# Designing a minibinder for a VOC family protein

A phenylalanine in a loop is the landmark of this site on a VOC family protein from Erythrobacteraceae. The binding changes and structures described here are a model's predictions, not observations.

Target sequence: MTIDRRPVSFIATAKAEQALAFYRDVIGLSLVAETPFAIIFNDCGHQLRIQKVPRMVPVPYTSFGWFVTDIYAEIERLRDYDVEFEEFDMVEQDAAMVWTVPDGAKVAWFRDPDGNLLSLTQEPPIG

Starting 92-residue minibinder: GFDLSEITYLGGYAYNDDDELFVAVLFEYEGDTYMAYYDVDTDELELTYGDAEDAENSFQMGKQFASDLDVDSEEFKEFVRKALKKALKRLR

Structure prediction before any mutation:
Amino acid sequence: MTIDRRPVSFIATAKAEQALAFYRDVIGLSLVAETPFAIIFNDCGHQLRIQKVPRMVPVPYTSFGWFVTDIYAEIERLRDYDVEFEEFDMVEQDAAMVWTVPDGAKVAWFRDPDGNLLSLTQEPPIG
Amino acid sequence: GFDLSEITYLGGYAYNDDDELFVAVLFEYEGDTYMAYYDVDTDELELTYGDAEDAENSFQMGKQFASDLDVDSEEFKEFVRKALKKALKRLR
Repeated sequence: MTIDRRPVSFIATAKAEQALAFYRDVIGLSLVAETPFAIIFNDCGHQLRIQKVPRMVPVPYTSFGWFVTDIYAEIERLRDYDVEFEEFDMVEQDAAMVWTVPDGAKVAWFRDPDGNLLSLTQEPPIG
Repeated sequence: GFDLSEITYLGGYAYNDDDELFVAVLFEYEGDTYMAYYDVDTDELELTYGDAEDAENSFQMGKQFASDLDVDSEEFKEFVRKALKKALKRLR
């Protein structure tokens, strides 16, 4: 049955010009609009709203993330834009900063200009 | 409640930036929704307006980074009155 609601995601920015360039040019999202209060992107039919705030401190958990087909290819692409991937002591990461989950999923983390934590996940192979 | 009859106060919070104290004030004037960012230390005001839902979203998200200055205190209310008085001078 059709659900009569659609998700929308919100993250904050205190660095609107840098955030716009990052999500449009580095991540590759389609810009819908920039308003006095927000930068609005379309992400494969899902709306991501980046709300402008005067000050923020990033939260310690993942704010937004993407499933990707080939995590190593996407990491290489993002590193060409000087994106650095995060190292976390509590997980065992390879040289590319990829954590392979026991079920076979692969995860890596990076940050946007405001320090919001973002993730990439490659799903495990379907058996 | 603030006693500025032409303005509908919708909410406010305080925050610190580079050791300066600011207040953010969401208000309505003549059917439009405004966000005021007021530097208490320099008496400078930045004023923005636009879609009411957008403004509310930014207000609520920015409030999560507010200082612990009590929004019910007379100190905070005085900062809001200063911000709103200055905003009204620009809007008239």

That phenylalanine, target F37, meets the binder's first helix and its third and fourth strands. The helix also lies against target F10, A12 and Q51, while the binder's sheet reaches loop residues P54 and R55 of the target. Each mutant is made from and compared with the best design so far, called the template. Edits always refer to binder residues.

## Mutant 1

Q: Loop residue F2 has no steady target contact, and Y37 in strand 3 rests on target P54. What does F2→Y + Y37→D do?

A: Computed binding goes down sharply. The model cannot place the mutant reliably, so contacts cannot explain the loss or separate the edits.

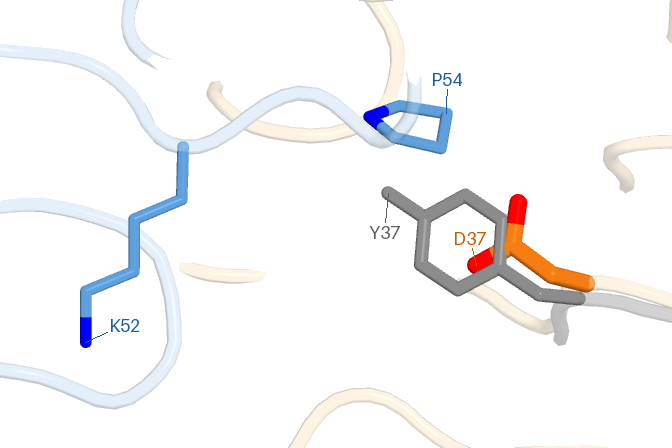
Y37→D is overlaid on the template's pose near target K52 and P54, with the old side chain gray, the new one orange and target residues blue. These views use one predicted model apiece and draw its polar contacts as dashes; the text follows the consensus of the predictions, so the two can differ.

## Mutant 2

Q: Y13 in strand 1 grazes target P54, while N57 in helix 1 lies against target F10 and Q51. How does Y13→W + N57→Q fare?

A: It is far less likely to bind, by the model. No dependable bound arrangement emerges. Both side chains grow, so crowding is one possible cause.

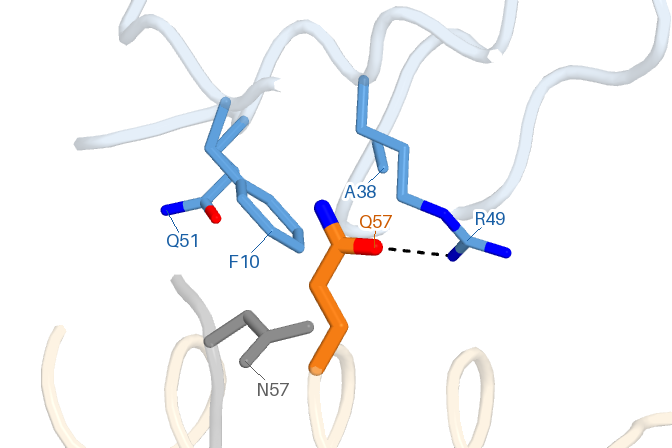
N57→Q is shown with target F10, A38, R49 and Q51.

## Mutant 3

Q: A24 in strand 2 lacks a steady contact, and Y49 in strand 4 brushes target P36 and F37. What follows from A24→V + Y49→Q?

A: Computed binding goes up, and both edits enter the template. V24 just reaches target P54, while Q49 keeps the same light contacts. Valine may fill space beside the proline, though neither edit is tested alone.

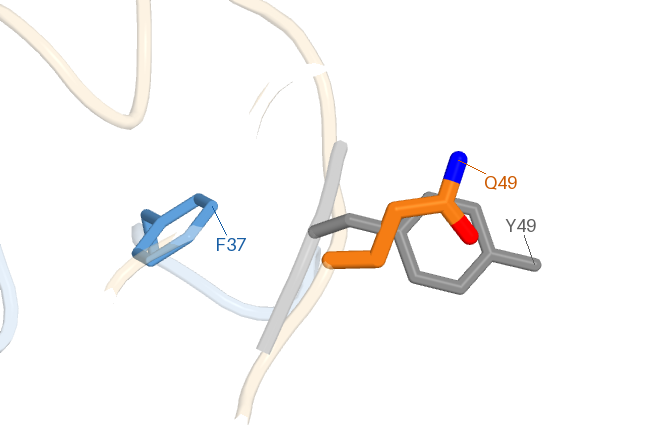
Y49→Q appears beside target F37.

## Mutant 4

Q: N16 in strand 1 makes a backbone hydrogen bond to target R55, and M35 in strand 3 leans on target F37. What about N16→Y + M35→Y?

A: The pair is computed to be strongly unfavorable. Both contacts survive, leaving the drop unexplained, although rigid rings may fit poorly here.

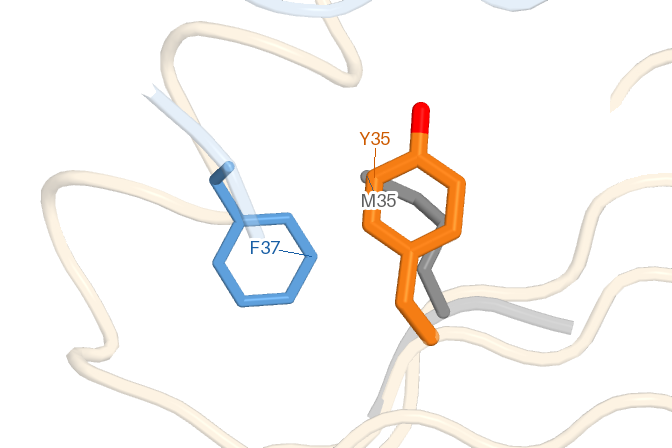
M35→Y is drawn with target F37.

## Mutant 5

Q: In helix 1, S58 sits against target F37 and hydrogen-bonds to target Q51 and the backbone of F37 and K52. Binder M61 covers target F10, I11, A12 and Q51. What does S58→W + M61→F bring?

A: Computed binding falls steeply, and no reliable complex forms in the model. Tryptophan probably cannot fit serine's space or reproduce its hydrogen bonds, though the phenylalanine may contribute.

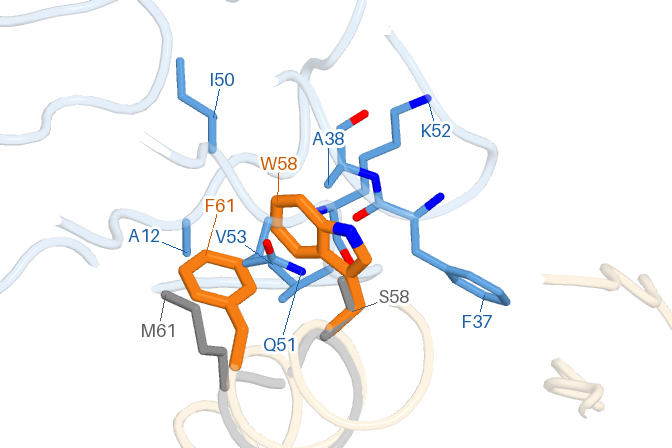
S58→W + M61→F is overlaid on the template's pose among target A12, F37, Q51, K52 and V53.

## Mutant 6

Q: S58 bonds to target F37, Q51 and K52. Further along the helix, F65 lies across target R55, M56 and V57. How does S58→Y + F65→E compare?

A: By the model, this mutant is much less likely to bind. Its placement is uncertain. A bulky ring at binder position 58 is again a plausible cause, but the new charge is not tested separately.

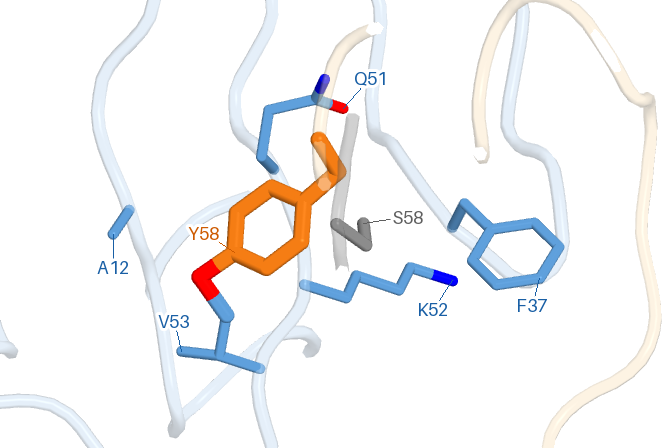
S58→Y is shown near target F37, Q51 and K52.

## Mutant 7

Q: N16 has its backbone bond to target R55, and M35 contacts target F37. What is the effect of N16→D + M35→L?

A: The edits are computed to be unfavorable. Both interactions persist, so contacts offer no explanation. Branched leucine might follow the target's ring less closely than flexible methionine.

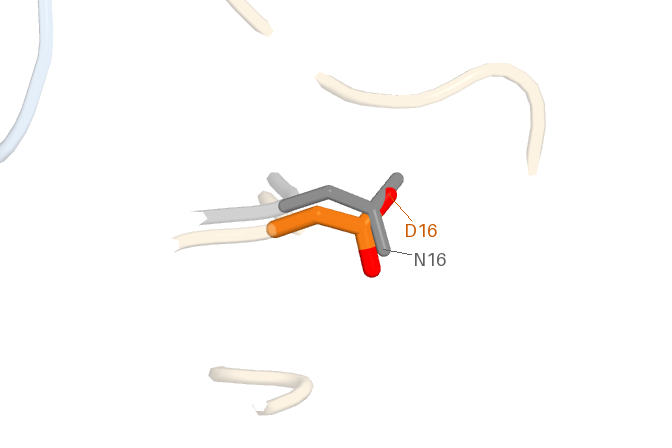
N16→D is shown with no target residue near enough to draw.

## Mutant 8

Q: Y37 rests on target P54, and N57 on target F10 and Q51. What happens with Y37→D + N57→L?

A: The mutant is more likely to bind, by the model, and becomes the template. D37 still meets target P54, L57 lies against target Q51, and binder D17 gains a salt bridge with target R55.

Y37→D also appears in mutant 1, so a pair's outcome need not hold for each edit. Here the nonpolar leucine or the new salt bridge may supply the gain.

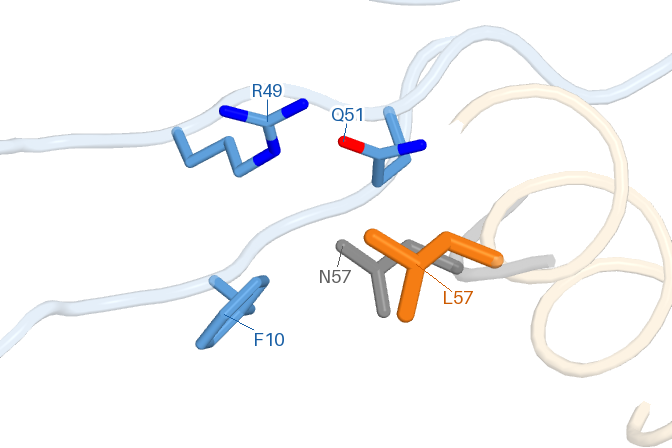
N57→L appears with target F10, R49 and Q51.

## Mutant 9

Q: Y13 grazes target P54, and M61 now nestles against target A12, Q51 and V53. How does Y13→D + M61→H fare?

A: Computed binding drops a long way. D13 has no steady contact, and H61 meets target F10 and Q51. Target R55 gains binder F22 and D37 as partners but loses its bond with N16, while binder Y15 leaves target P54. Either this rearrangement or histidine's polarity could be responsible.

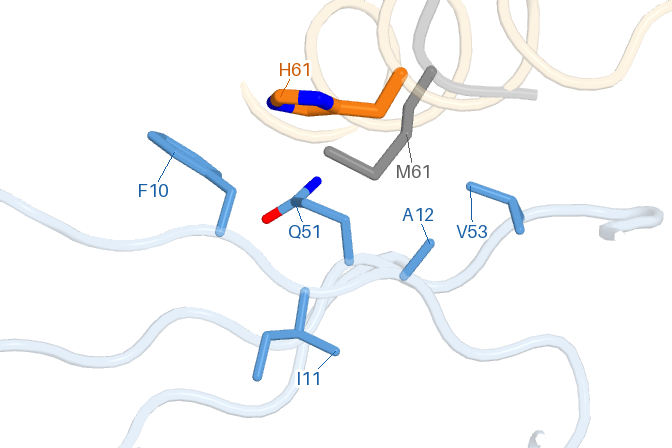
M61→H is drawn among target F10, I11, A12, Q51 and V53.

## Mutant 10

Q: S58 hydrogen-bonds to target F37, Q51 and K52, while F65 covers target R55 through V57. What does S58→K + F65→I do?

A: It is computed to be highly unfavorable, with no trustworthy bound structure. Every larger residue tried at binder position 58 gives this result, suggesting a tight space, although each comes with another edit.

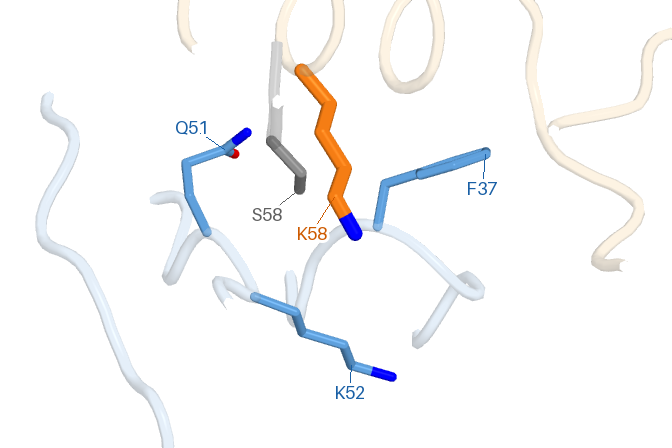
S58→K is shown beside target F37, Q51 and K52.

## Mutant 11

Q: D37 contacts target P54, and M61 contacts target A12, Q51 and V53. What comes of D37→L + M61→Q?

A: The model makes this mutant far less likely to bind. L37 keeps the proline contact, but Q61 only skims target I11, A12 and V53. This largely nonpolar patch probably suits methionine better than an amide.

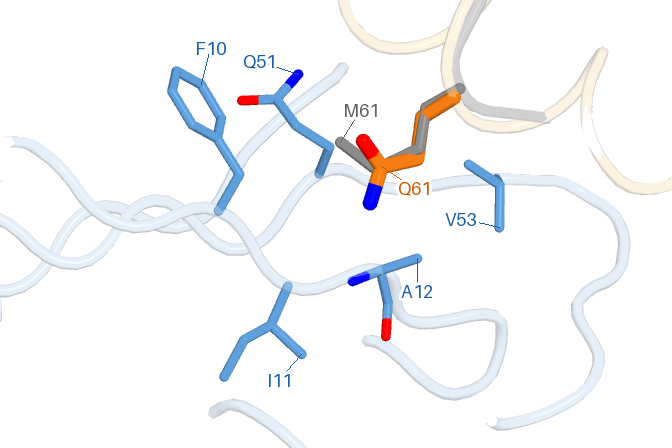
M61→Q appears among target F10, I11, A12, Q51 and V53.

## Mutant 12

Q: Y13 lightly touches target P54, and L57 presses on target Q51. What about Y13→E + L57→G?

A: Computed binding goes down greatly. E13 loses steady contact, and G57 hardly reaches target Q51. Contacts around target P54 and R55 shift as in mutant 9, hinting that an acid at binder position 13 disturbs them. Glycine may also loosen the helix.

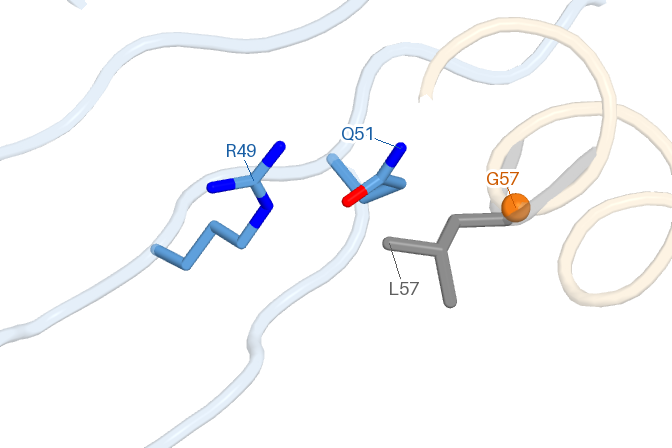
L57→G is drawn with target R49 and Q51.

## Mutant 13

Q: D17 in strand 1 forms a salt bridge with target R55, and F65 lies along target R55 through V57. How does D17→E + F65→Q compare?

A: Computed binding is about level, and the template stays. E17 loses the salt bridge, and binder N16 its backbone bond. Q65 contacts target M56 and V57, with backbone-mediated hydrogen bonds to R55 and V57. These gains and losses may cancel.

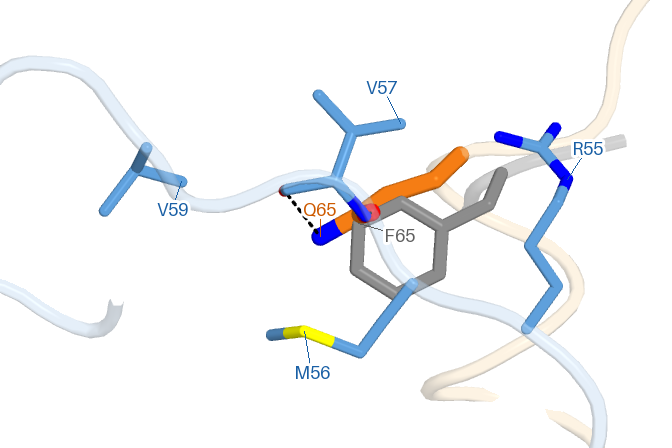
F65→Q is shown near target R55, M56, V57 and V59.

## Mutant 14

Q: F65 covers target R55 through V57, while loop residue S67 has no steady contact. What follows from F65→S + S67→D?

A: The pair is computed to be favorable and joins the template. S65 touches target M56 and V57, makes a backbone hydrogen bond to R55 and bonds to the backbone of V57. Binder D67 brushes target R55, and binder M61 trades target V53 for I11. Serine may suit the loop's exposed backbone, and aspartate may attract the arginine, but their shares are unknown.

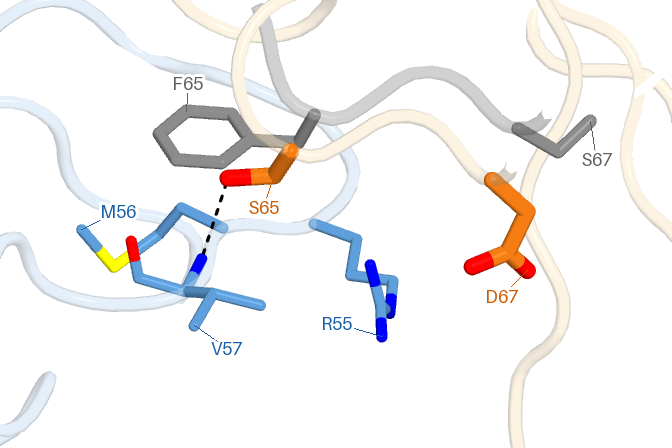
F65→S + S67→D appears beside target R55, M56 and V57.

## Mutant 15

Q: M35 now spans target F37 and P54, and S65 bonds to target R55 and V57. What does M35→Q + S65→N bring?

A: Computed binding declines. Q35 keeps target F37, but it and binder V24 and D37 stop resting on target P54. N65 retains the bond to target R55 while losing the V57 bond and M56 contact. A looser hold on this loop is the likely cost.

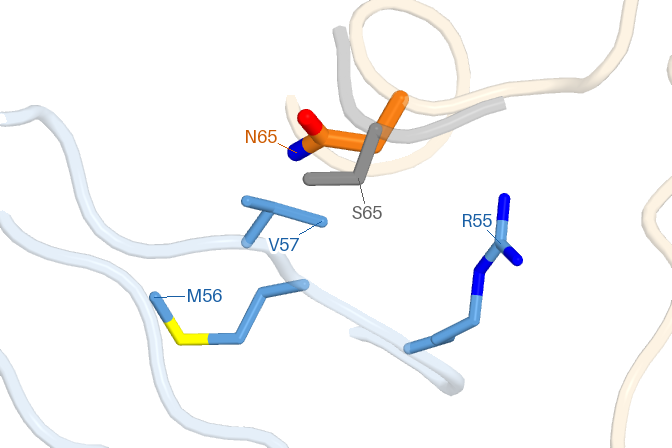
S65→N is drawn with target R55, M56 and V57.

## Mutant 16

Q: A55 in helix 1 sits against target F37, and S65 hydrogen-bonds to target R55 and V57. How does A55→V + S65→A fare?

A: It is less likely to bind, by the model. V55 still meets target F37, and A65 touches target R55 and M56 without either hydrogen bond. Binder T48 also loses target P36. The missing hydroxyl may matter, as may valine's bulk.

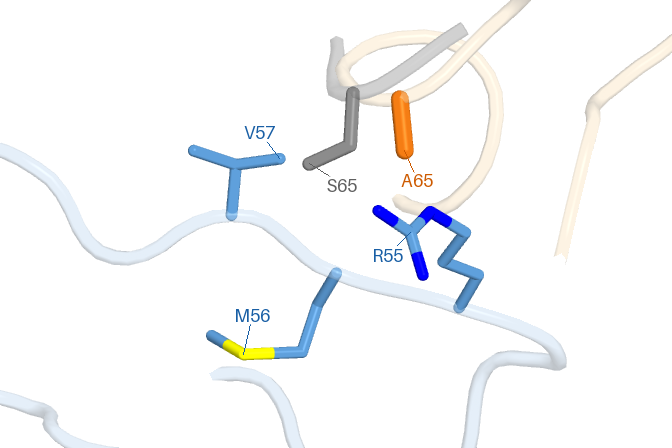
S65→A is shown beside target R55, M56 and V57.

## Mutant 17

Q: D54 in helix 1 forms a salt bridge with target R49, hydrogen-bonds to T35 and Q51, and contacts F37. Binder S65 bonds to target R55 and V57. What happens with D54→T + S65→W?

A: The edits are computed to be very unfavorable. T54 only grazes aspartate's former partners. W65 reaches target A12 and keeps the V57 bond but loses the one to R55, while binder V24 and M35 leave target P54. Losing aspartate's polar network is a likely cause, though tryptophan may also displace the binder.

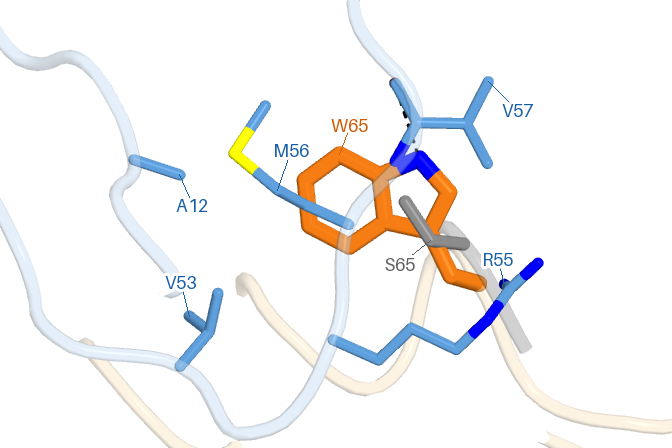
S65→W appears among target A12, V53, R55, M56 and V57.

## What this target wants

Mutant 14 is the best design overall, carrying A24→V + Y37→D + Y49→Q + N57→L + F65→S + S67→D. Its computed binding is far above the starting design's, and its interface is predicted with confidence.

Final sequence: GFDLSEITYLGGYAYNDDDELFVVVLFEYEGDTYMADYDVDTDELELTQGDAEDAELSFQMGKQSADDLDVDSEEFKEFVRKALKKALKRLR

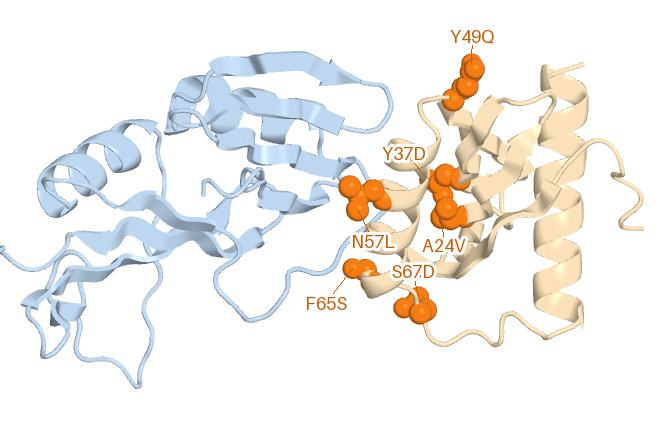
The final complex shows the target in pale blue and the binder in pale orange, with side chains that differ from the start as orange spheres.

The predictions favor a binder helix that combines short polar side chains with nonpolar ones. Aspartate at 54 engages target R49, T35 and Q51, while serines at 58 and 65 bond to the target's backbone. Leucine at 57 and methionine at 61 cover the patch around target F10 and Q51, and alanine at 55 sits against target F37.

On the binder's sheet, they favor flexible methionine at 35 between target F37 and P54, with threonine at 48 also meeting F37. Binder Y15, V24 and D37 surround target P54, and binder N16 bonds to target R55.

They disfavor large residues at binder position 58, polar replacements at 61, acids at 13, glycine at 57 and loss of the aspartate at 54. Because every mutant carries paired edits, each of these preferences remains an inference.